The surface that the binder covers on this target, a HigB family toxin from Rhodospirillales, is made mostly of loops, with a little helix and strand alongside. The binder is a nanobody, numbered sequentially along its chain rather than by an antibody scheme. All structures and outcomes here came from prediction, not measurement, and real binding may differ.

Target sequence: MRIIARKVLVDFWSRHPETEKPLKAWFDRTRKAHWQSPQDVLDVFGTAKIINAERIRFKIHGNDYRLIVAFRFDVQIAWIKFVGTHAQYDKIDAKTVDKF

Starting nanobody: QVQLVESGGGLVQAGGSLRLSCAVSGRTSSIYQDGWFRQAPGKEREFVAGIYVSNGKAYVADSAKGRFTISRDNAKNSVYLQMDSLKPEDTALYYCAAWVPVPRRGLGGGPSEAYWGQGTQVTVSS

The two are predicted to dock like this:
Amino acid sequence: MRIIARKVLVDFWSRHPETEKPLKAWFDRTRKAHWQSPQDVLDVFGTAKIINAERIRFKIHGNDYRLIVAFRFDVQIAWIKFVGTHAQYDKIDAKTVDKF
Amino acid sequence: QVQLVESGGGLVQAGGSLRLSCAVSGRTSSIYQDGWFRQAPGKEREFVAGIYVSNGKAYVADSAKGRFTISRDNAKNSVYLQMDSLKPEDTALYYCAAWVPVPRRGLGGGPSEAYWGQGTQVTVSS
């Protein structure tokens, strides 16, 4: 899938170095994937949660960080909407956040 | 104009079944997904099930897995939610929805728009 955008993750892990390895792993897995539905994503990322028709939330570095991604499987694009600490995630609306 | 009208709600005993229907009029080629949401009193609206227009792949929320099935009938322009093994916690107002992408420059993402029906009440008694 095409991911928009890697720079968002690079900027985040430059401030949170413990997230570099798991975010790179997520990025590489997703970039190479040809998922056709949210279920295909959950089959790979078992702790992920479907938020709505477009959005899936991921856990990064255990339970410490959250990643929200909006998917369009019909055009094979993923947009990163939020990356932050668990505490920051608790303060945003996962259905509507559009940080990037 | 896209309009969605739900039907098939009602009162049912726990363990029973209902089939919800959603009649869709004015469907455009930009709609990429149909789905069902529900809202119980005092709770936020939550995702129940979705189905992609392009490939017909369906998926359900964890709370509905193994019990609910979403399907489409293109000839009738209808979306269905088959609900089996109903529980009192399934009691809610059920909404049909259809999603379109918001116009955007290049590959950048914007918020998607949804068309919503008015809802059909499902009540599951113990």
């Amino acid at each position: 899938m095409r991911i928009i955008a890697r720079k968002v993750l690079v900027d985040f892990w430059s401030r949170h170095p413990e997230t570099e390895k798991p975010l790179k792993a997520w990025f590489d897995r997703t970039r190479k994937a040809h998922w056709q539905s949210p279920q295909d994503v959950l089959d790979v990322f078992g702790t992920a949660k479907i938020i709505n028709a477009e959005r899936i939330r991921f856990k990064i570095h255990g339970n410490d960080y959250r990643l929200i991604v909006a998917f369009r499987f019909d055009v094979q694009i993923a947009w990163i909407k939020f990356v932050g600490t668990h505490a920051q995630y608790d303060k945003i609306d996962a259905k509507t956040v559009d940080k990037f | 104009q896209v309009q969605l009208v739900e039907s098939g709600g009602g009162l049912v005993q726990a363990g029973g079944s209902l089939r919800l229907s959603c009649a869709v009029s004015g469907r455009t080629s930009s709609i990429y997904q149909d789905g069902w949401f529900r809202q119980a009193p005092g709770k936020e609206r939550e995702f129940v099930a979705g189905i992609y227009v392009s490939n017909g792949k369906a998926y359900v929320a964890d709370s509905a897995k193994g019990r609910f099935t979403i399907s489409r009938d293109n000839a009738k322009n209808s979306v269905y939610l088959q609900m089996d093994s109903l529980k009192p916690e399934d009691t809610a107002l059920y909404y049909c929805a259809a999603w379109v992408p918001v116009p955007r420059r290049g590959l950048g993402g914007g918020p998607s728009e949804a068309y919503w029906g008015q809802g059909t009440q499902v009540t599951v008694s113990s």

On the target, one stretch of this surface runs from Gln36 to Gln39, another from Ile50 to Glu54, and a third from Phe71 to Val75, with Trp79 and Lys95 completing the site. Every replacement below was made in the binder and judged against the working design, the best one so far.

## Design 1: K57H, Y59R, G110K

Binder Lys57 and Tyr59 in CDR2 and Gly110 in CDR3 had no assignable contacts, because the starting nanobody could not be placed reliably on the target. Binding was evaluated for the three replacements, which were predicted to hurt it. The placement stayed uncertain, leaving no structural explanation.

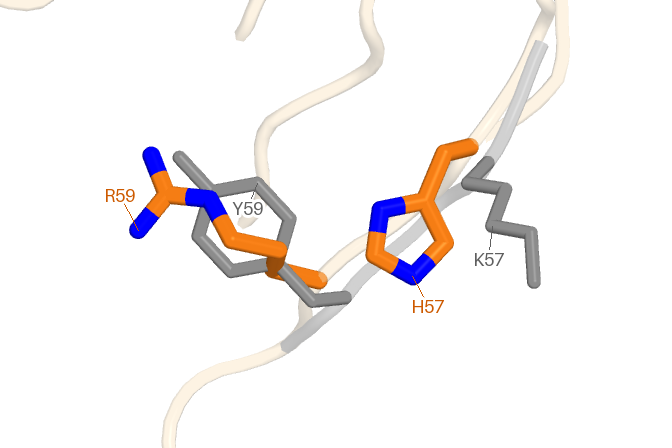
Y59R and K57H, with the old binder overlaid on the new pose, old side chains gray and new ones orange; target residues are blue in these close-ups, though none is near enough to appear here. Here and below, any dashes link polar atoms that lie close in one sampled model; a bond that most other predictions lack is treated as absent in the text.

## Design 2: Y32L, L107F

Binder Tyr32 in CDR1 lost its ring and Leu107 in CDR3 gained one; neither had known partners. As far as predicted binding went, the pair was detrimental. No trustworthy pose emerged to show why.

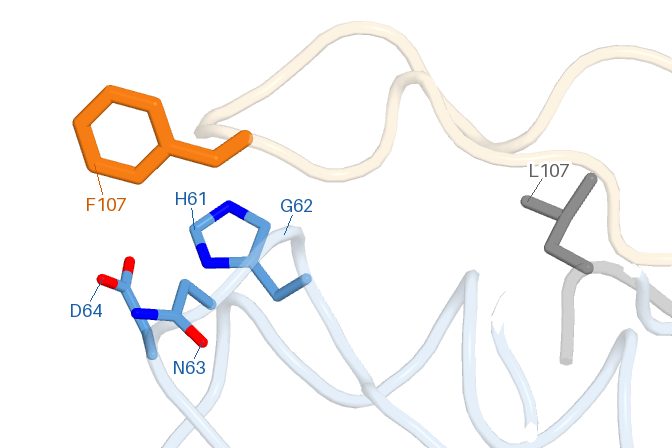
L107F near target His61, Gly62, Asn63 and Asp64, with the old binder overlaid on the new pose.

## Design 3: S54N, S112P

Two binder serines without established contacts were replaced, Ser54 in CDR2 by a larger amide and Ser112 in CDR3 by rigid proline. Once these were introduced, the modelled interaction weakened. The binder's position remained unresolved.

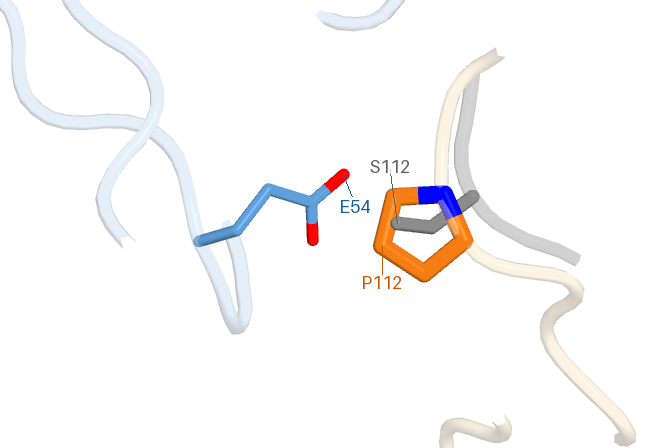
S112P beside target Glu54.

## Design 4: Y52L, G108Y

This design removed a ring from binder Tyr52 in CDR2 and added one at Gly108 in CDR3, both without defined partners. With the pair, the binder was predicted to grip the target worse. Again, there were no dependable contacts to interpret.

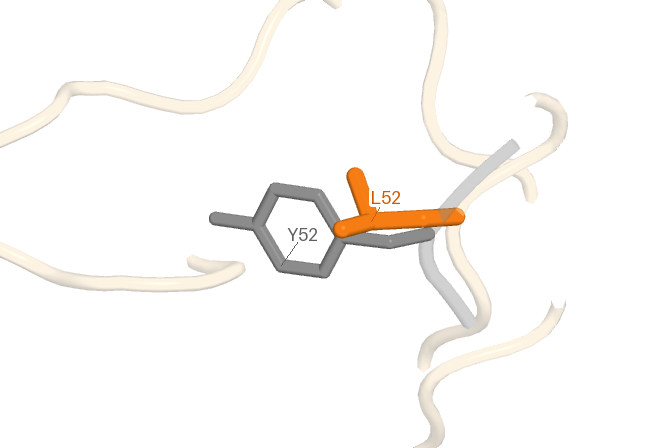
Y52L, with the old binder overlaid on the new pose and no target residue close enough to draw.

## Design 5: Y32R, Y59F

Binder Tyr32 became positively charged and Tyr59 lost its hydroxyl, with the contacts of both still unknown. When binding was evaluated, the replacements were predicted to hurt it. The model found no convincing arrangement of the two proteins.

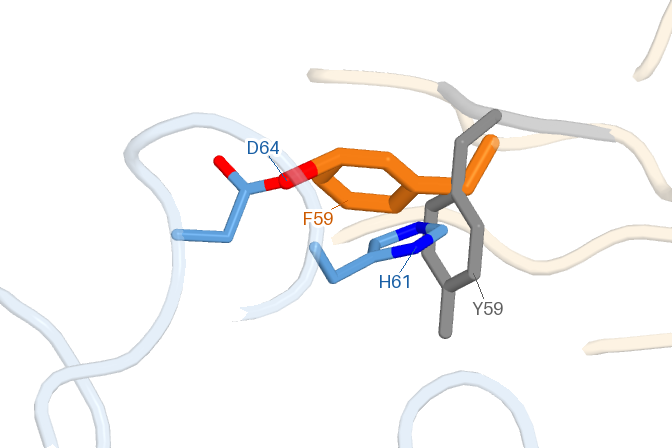
Y59F near target His61 and Asp64, with the old binder overlaid on the new pose.

## Design 6: Y59R, L107P

Arginine at binder Tyr59 was now paired with proline at Leu107, neither site having an identified partner. For predicted binding, this was detrimental. The pose was still too doubtful to suggest a cause, and the starting nanobody remained the working design.

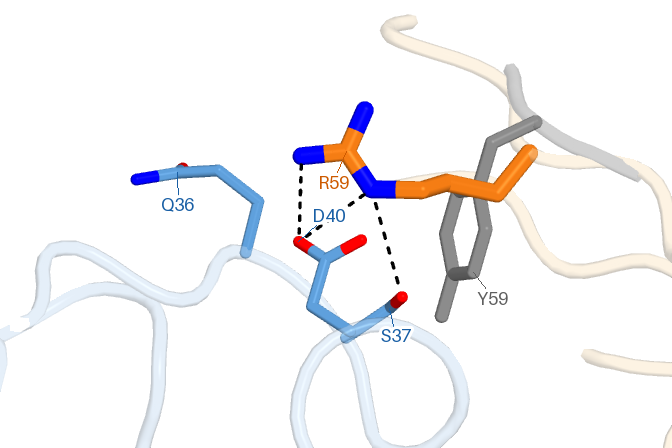
Y59R near target Gln36, Ser37 and Asp40, with the old binder overlaid on the new pose.

## Design 7: Y52L, W99Y, R104L

Binder Tyr52 in CDR2 and Trp99 and Arg104 in CDR3, all without assigned contacts, received smaller side chains. Once these were introduced, the predicted interaction strengthened greatly, and this became the working design.

A defined pose appeared. Binder Leu52 lay against target Ser37 and Phe73, Tyr99 against target Ala53, and Leu104 against target Val75 and Trp79. That last, nonpolar pair plausibly suited leucine better than charged arginine. No replacement could be credited alone, and Y52L had not been enough alongside G108Y.

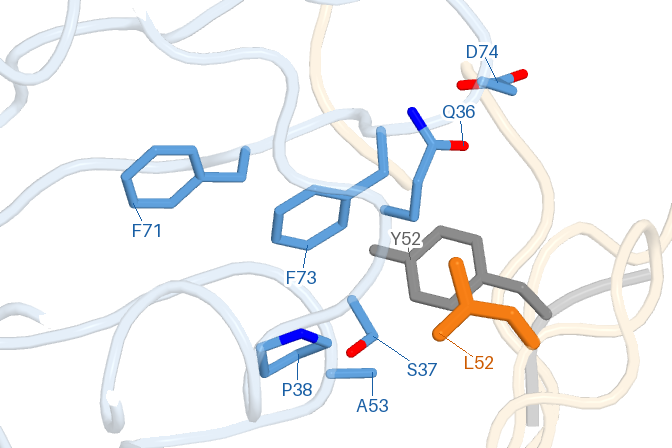
Y52L among target residues including Ser37, Pro38 and Phe73.

## Design 8: G108S, A114Y

In CDR3, binder Gly108 only grazed target Trp79, and Ala114 made no consistent contact. With both replaced, the binder was predicted to grip better, and the pair was carried forward.

Binder Ser108 stayed marginal, but Tyr114 rested on target Asn52 and Ala53 and hydrogen bonded to the Ala53 backbone. Binder Tyr99 gained packing and a hydrogen bond with target Glu54, while the backbone of binder Ser112 lost its bond to that residue. Fuller coverage of this loop probably helped, although A114Y was not tested alone.

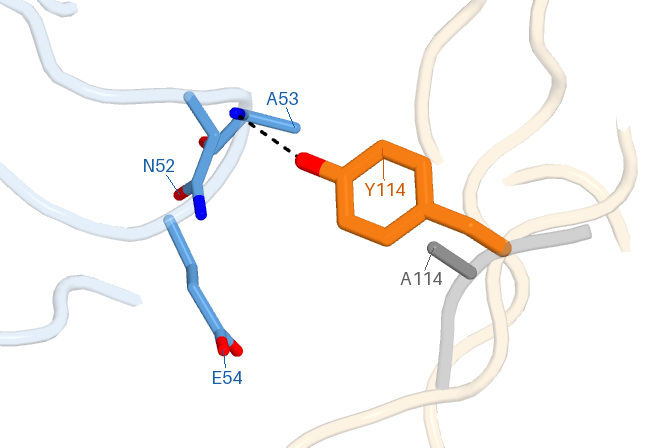
A114Y beside target Asn52, Ala53 and Glu54.

## Design 9: L52F, G109P

Binder Leu52 touched target Ser37 and Phe73, and the backbone of binder Gly109 hydrogen bonded to target Lys81. Binding was evaluated for the pair, which neither helped nor hurt it in the prediction, so the working design stood.

Binder Phe52 traded target Phe73 for Pro38, and Pro109 met target Trp79 in place of the Lys81 bond. Binder Tyr32 left target Arg72 and moved its hydrogen bond from the Phe73 backbone to that of Asp74. With other small shifts, gains and losses apparently cancelled.

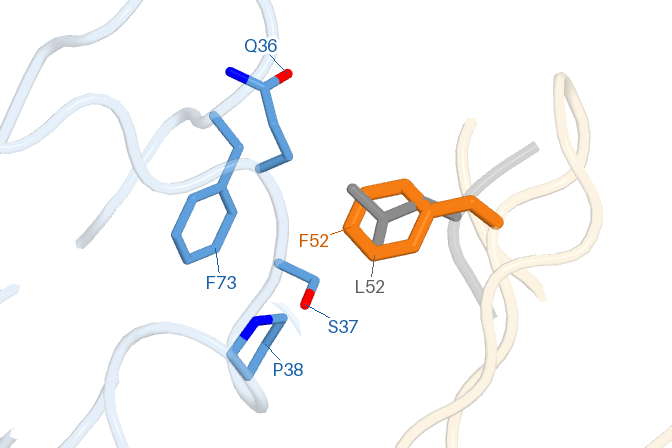
L52F beside target Gln36, Ser37, Pro38 and Phe73.

## Design 10: Y32E, S108I, Y114L

Binder Tyr32 lay against target Arg72 and Asp74 and hydrogen bonded to the Phe73 backbone. Binder Ser108 brushed target Trp79, and Tyr114 held target Asn52 and Ala53. As far as predicted binding went, replacing them was severely detrimental, and the design was set aside.

The binder could no longer be placed reliably. Losing both tyrosines' rings and hydroxyls was a likely cause, and glutamate may also have been repelled by target Asp74.

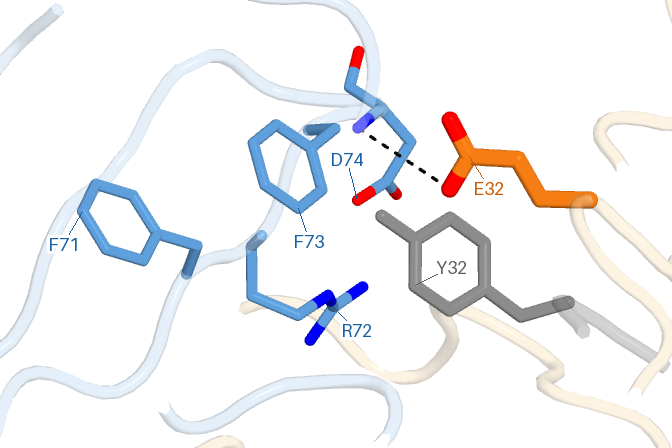
Y32E beside target Phe71, Arg72, Phe73 and Asp74.

## Design 11: L52N, Y59F, Y99Q

Binder Leu52 contacted target Ser37 and Phe73, Tyr59 covered target Pro38 and Ile50, and Tyr99 engaged target Ala53 and Glu54. Once all three were replaced, the modelled interaction weakened sharply, and none was kept.

The pose became uncertain. Polar asparagine probably suited target Phe73 poorly, and glutamine lacked tyrosine's broad packing face, but the effects could not be separated.

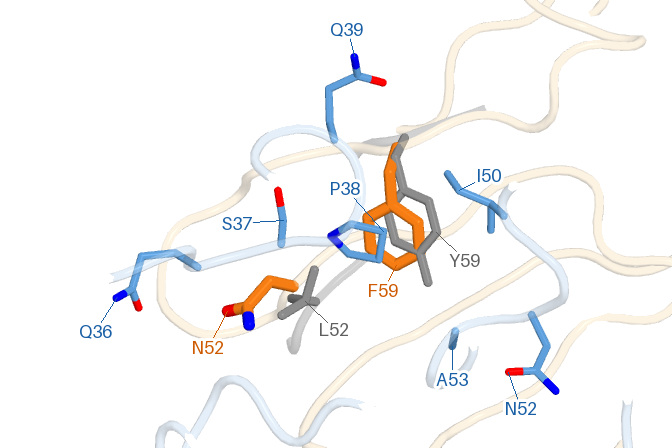
Y59F and L52N near target residues including Ser37, Pro38 and Ile50.

## Design 12: S54R, K57I

In CDR2, binder Ser54 had no lasting contact, while Lys57 lay along target Gln36 and Ser37. With these replacements, the predicted grip was about the same, and the working design was unchanged.

Binder Arg54 hydrogen bonded to target Gln36 and leaned on Asp74, while Ile57 kept only target Ser37. Binder Leu52 lost target Phe73, and binder Gln33 lost its bond to the target's Ala53 backbone. These losses may have offset the arginine's gains.

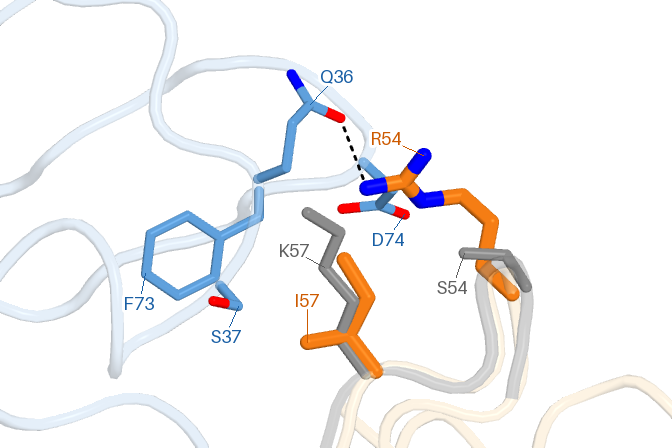
K57I and S54R beside target Gln36, Ser37, Phe73 and Asp74.

## Design 13: Q33M, K57S, P101Q

Binder Gln33 in CDR1 packed and hydrogen bonded with target Ala53, Lys57 touched target Gln36 and Ser37, and Pro101 in CDR3 rested on target Arg72. When binding was evaluated, these replacements were predicted to hurt it badly, so they were dropped.

No dependable pose remained. All three stretches of the site were disturbed at once, and removing proline may also have loosened CDR3.

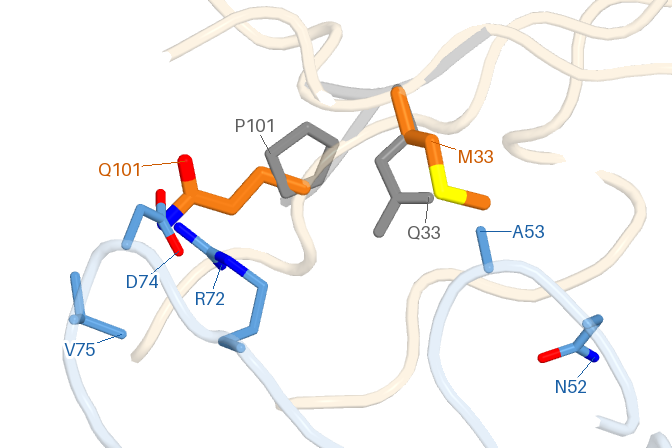
Q33M and P101Q near target residues including Ala53 and Arg72, with the variant overlaid on the earlier design's pose.

## Design 14: P111Y, Y114W

Binder Pro111 in CDR3 made no regular contact, whereas Tyr114 covered target Asn52 and Ala53. For predicted binding, the larger side chains were strongly detrimental and were not retained.

The model lost confidence in the placement. Tryptophan may have been unable to reproduce tyrosine's fit and hydrogen bond, or the proline may have been shaping the loop.

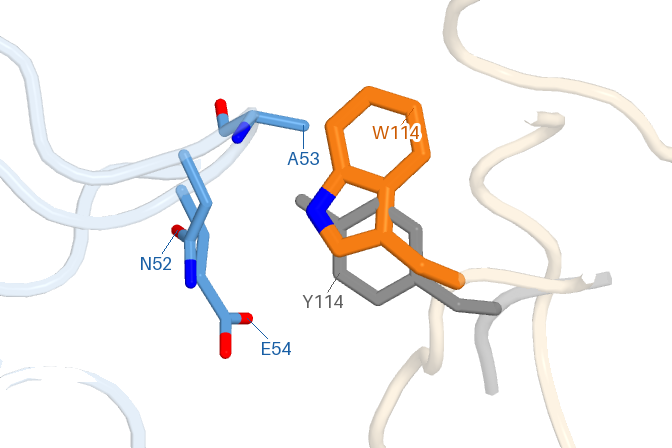
Y114W beside target Asn52, Ala53 and Glu54, with the variant overlaid on the earlier design's pose.

## Design 15: N55G, Y114E

Binder Asn55 in CDR2 hydrogen bonded to the backbone of target Gln36, and Tyr114 to that of target Ala53. Once both were replaced, the predicted interaction weakened greatly, and the working design stood.

The pose was again unreliable. Glycine had no side chain to offer target Gln36, and glutamate exchanged a ring for a negative charge near target Glu54. Either could have contributed.

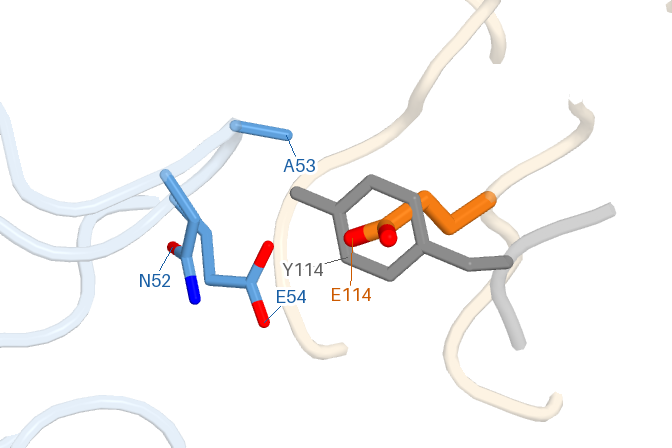
Y114E beside target Asn52, Ala53 and Glu54.

## Design 16: Y59S, V102T

Binder Tyr59 sat against target Pro38 and Ile50, while Val102 in CDR3 skimmed target Arg72. With the two replacements, the binder was predicted to grip better, and this became the working design.

Binder Ser59 touched target Pro38 and Gln39, and Thr102 remained peripheral. At target Ala53, binder Gln33 lost its hydrogen bond and Tyr114 its packing. A small polar residue may have fitted better beside the target's helix, but the contacts did not clearly explain the gain.

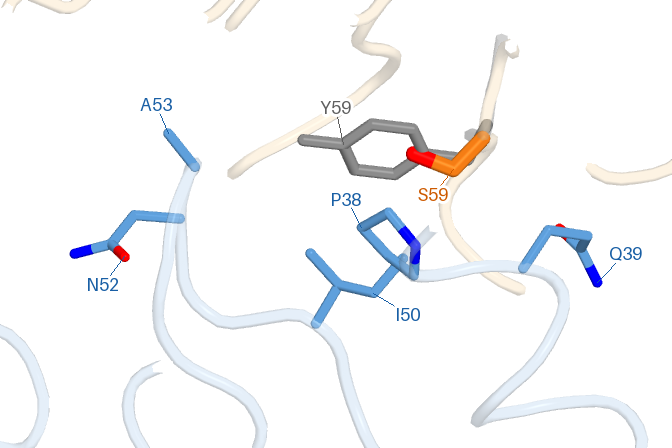
Y59S near target residues including Pro38, Gln39 and Ile50.

## Design 17: Y32F, L107V

Binder Tyr32 packed against target Arg72 and Asp74 and bonded to the Phe73 backbone; Leu107 had no persistent partner. Binding was evaluated for the pair, which was predicted to hurt it greatly, and both were discarded.

Binder Phe32 touched target Ala53 and Arg72 but lost Asp74 and the hydrogen bond, while Val107 still had no stable contact. The missing hydroxyl was the likeliest cause, though an effect of valine on CDR3 could not be excluded.

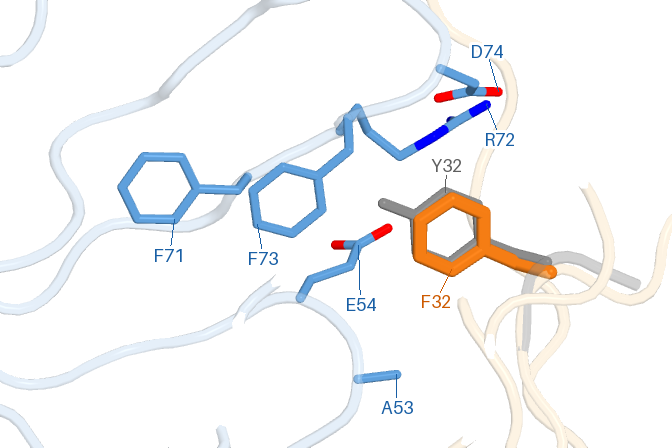
Y32F among target residues including Ala53, Arg72, Phe73 and Asp74.

## Design 18: L52I, N55L

Binder Leu52 bridged target Ser37 and Phe73, and Asn55 bonded to the target's Gln36 backbone. As far as predicted binding went, these replacements were detrimental, and neither was kept.

Both new side chains settled on target Phe73. The Ser37 contact and Gln36 bond disappeared, and binder Ser59 lost target Gln39. Extra nonpolar packing apparently could not make up for releasing that stretch.

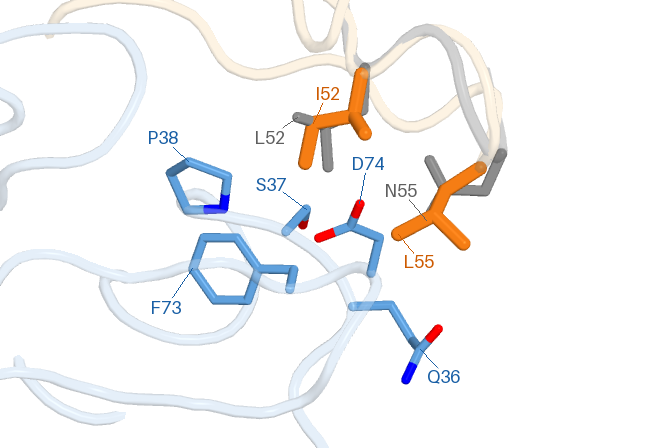
L52I and N55L near target residues including Gln36, Ser37 and Phe73.

## Design 19: Y32R, K57T

Binder Tyr32 engaged target Arg72, Phe73 and Asp74, and Lys57 lay along target Gln36 and Ser37. Once both were replaced, the modelled interaction weakened sharply, so the working design stayed.

Binder Arg32 formed a salt bridge with target Asp74, while Thr57 only brushed target Ser37. Binder Thr102 and Tyr114 gained contacts, but Leu52, Asn55 and Ser59 lost theirs with target Phe73, Gln36 and Pro38, respectively. The charge pair seemingly could not compensate for the missing tyrosine and a looser CDR2.

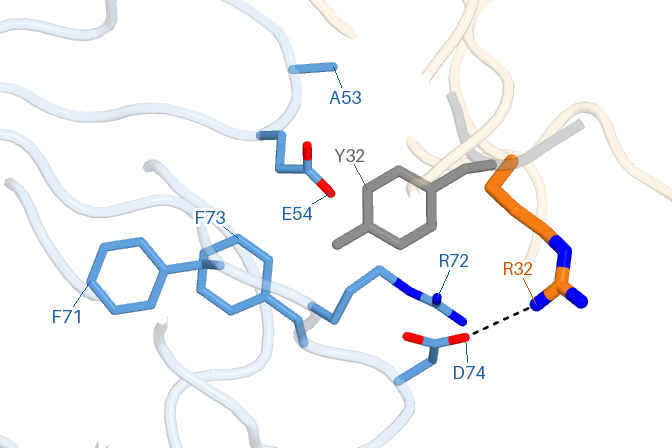
Y32R among target residues including Arg72, Phe73 and Asp74.

## What the predictions favored

Design 16 was the best overall, carrying Y52L, Y59S, W99Y, V102T, R104L, G108S and A114Y. Its interface was modelled with confidence, and its predicted binding was far better than the starting nanobody's.

Final nanobody: QVQLVESGGGLVQAGGSLRLSCAVSGRTSSIYQDGWFRQAPGKEREFVAGILVSNGKASVADSAKGRFTISRDNAKNSVYLQMDSLKPEDTALYYCAAYVPTPLRGLSGGPSEYYWGQGTQVTVSS

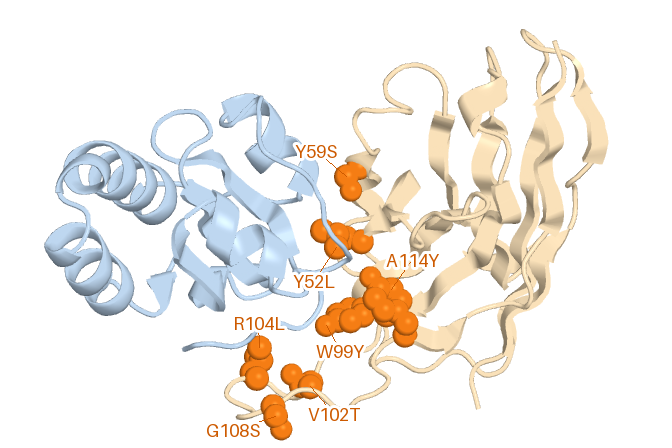
The whole final complex, with the target pale blue, the binder pale orange and side chains that differ from the start as orange spheres.

The predictions favored tyrosines that could both pack and hydrogen bond: binder Tyr32 at target Arg72 to Asp74, Tyr99 at target Ala53 and Glu54, and Tyr114 at target Asn52 and Ala53. Nonpolar patches were matched by nonpolar side chains, with binder Leu104 on target Val75 and Trp79, and Leu52 by target Phe73 and Ser37. Along target Gln36 to Gln39, the favored set was the binder's hydrogen-bonding Asn55, long Lys57 and small Ser59.

Binder Gln33 on target Ala53 and Pro101 on target Arg72 added support. So did the untested framework, where binder Phe37 met target Asn52, Phe47 met target Ile50, and Glu44 formed a salt bridge with target Lys95.

Because replacements always came in groups, each preference remains an inference. Within the modelled interface, phenylalanine at binder position 52 and isoleucine at 57 were tolerated in their combinations. The predictions argued against replacing binder Tyr32, Tyr99 or Tyr114, even with another aromatic at 32 or 114, against giving up the Asn55 hydrogen bond, and against small polar residues at 52 or 57.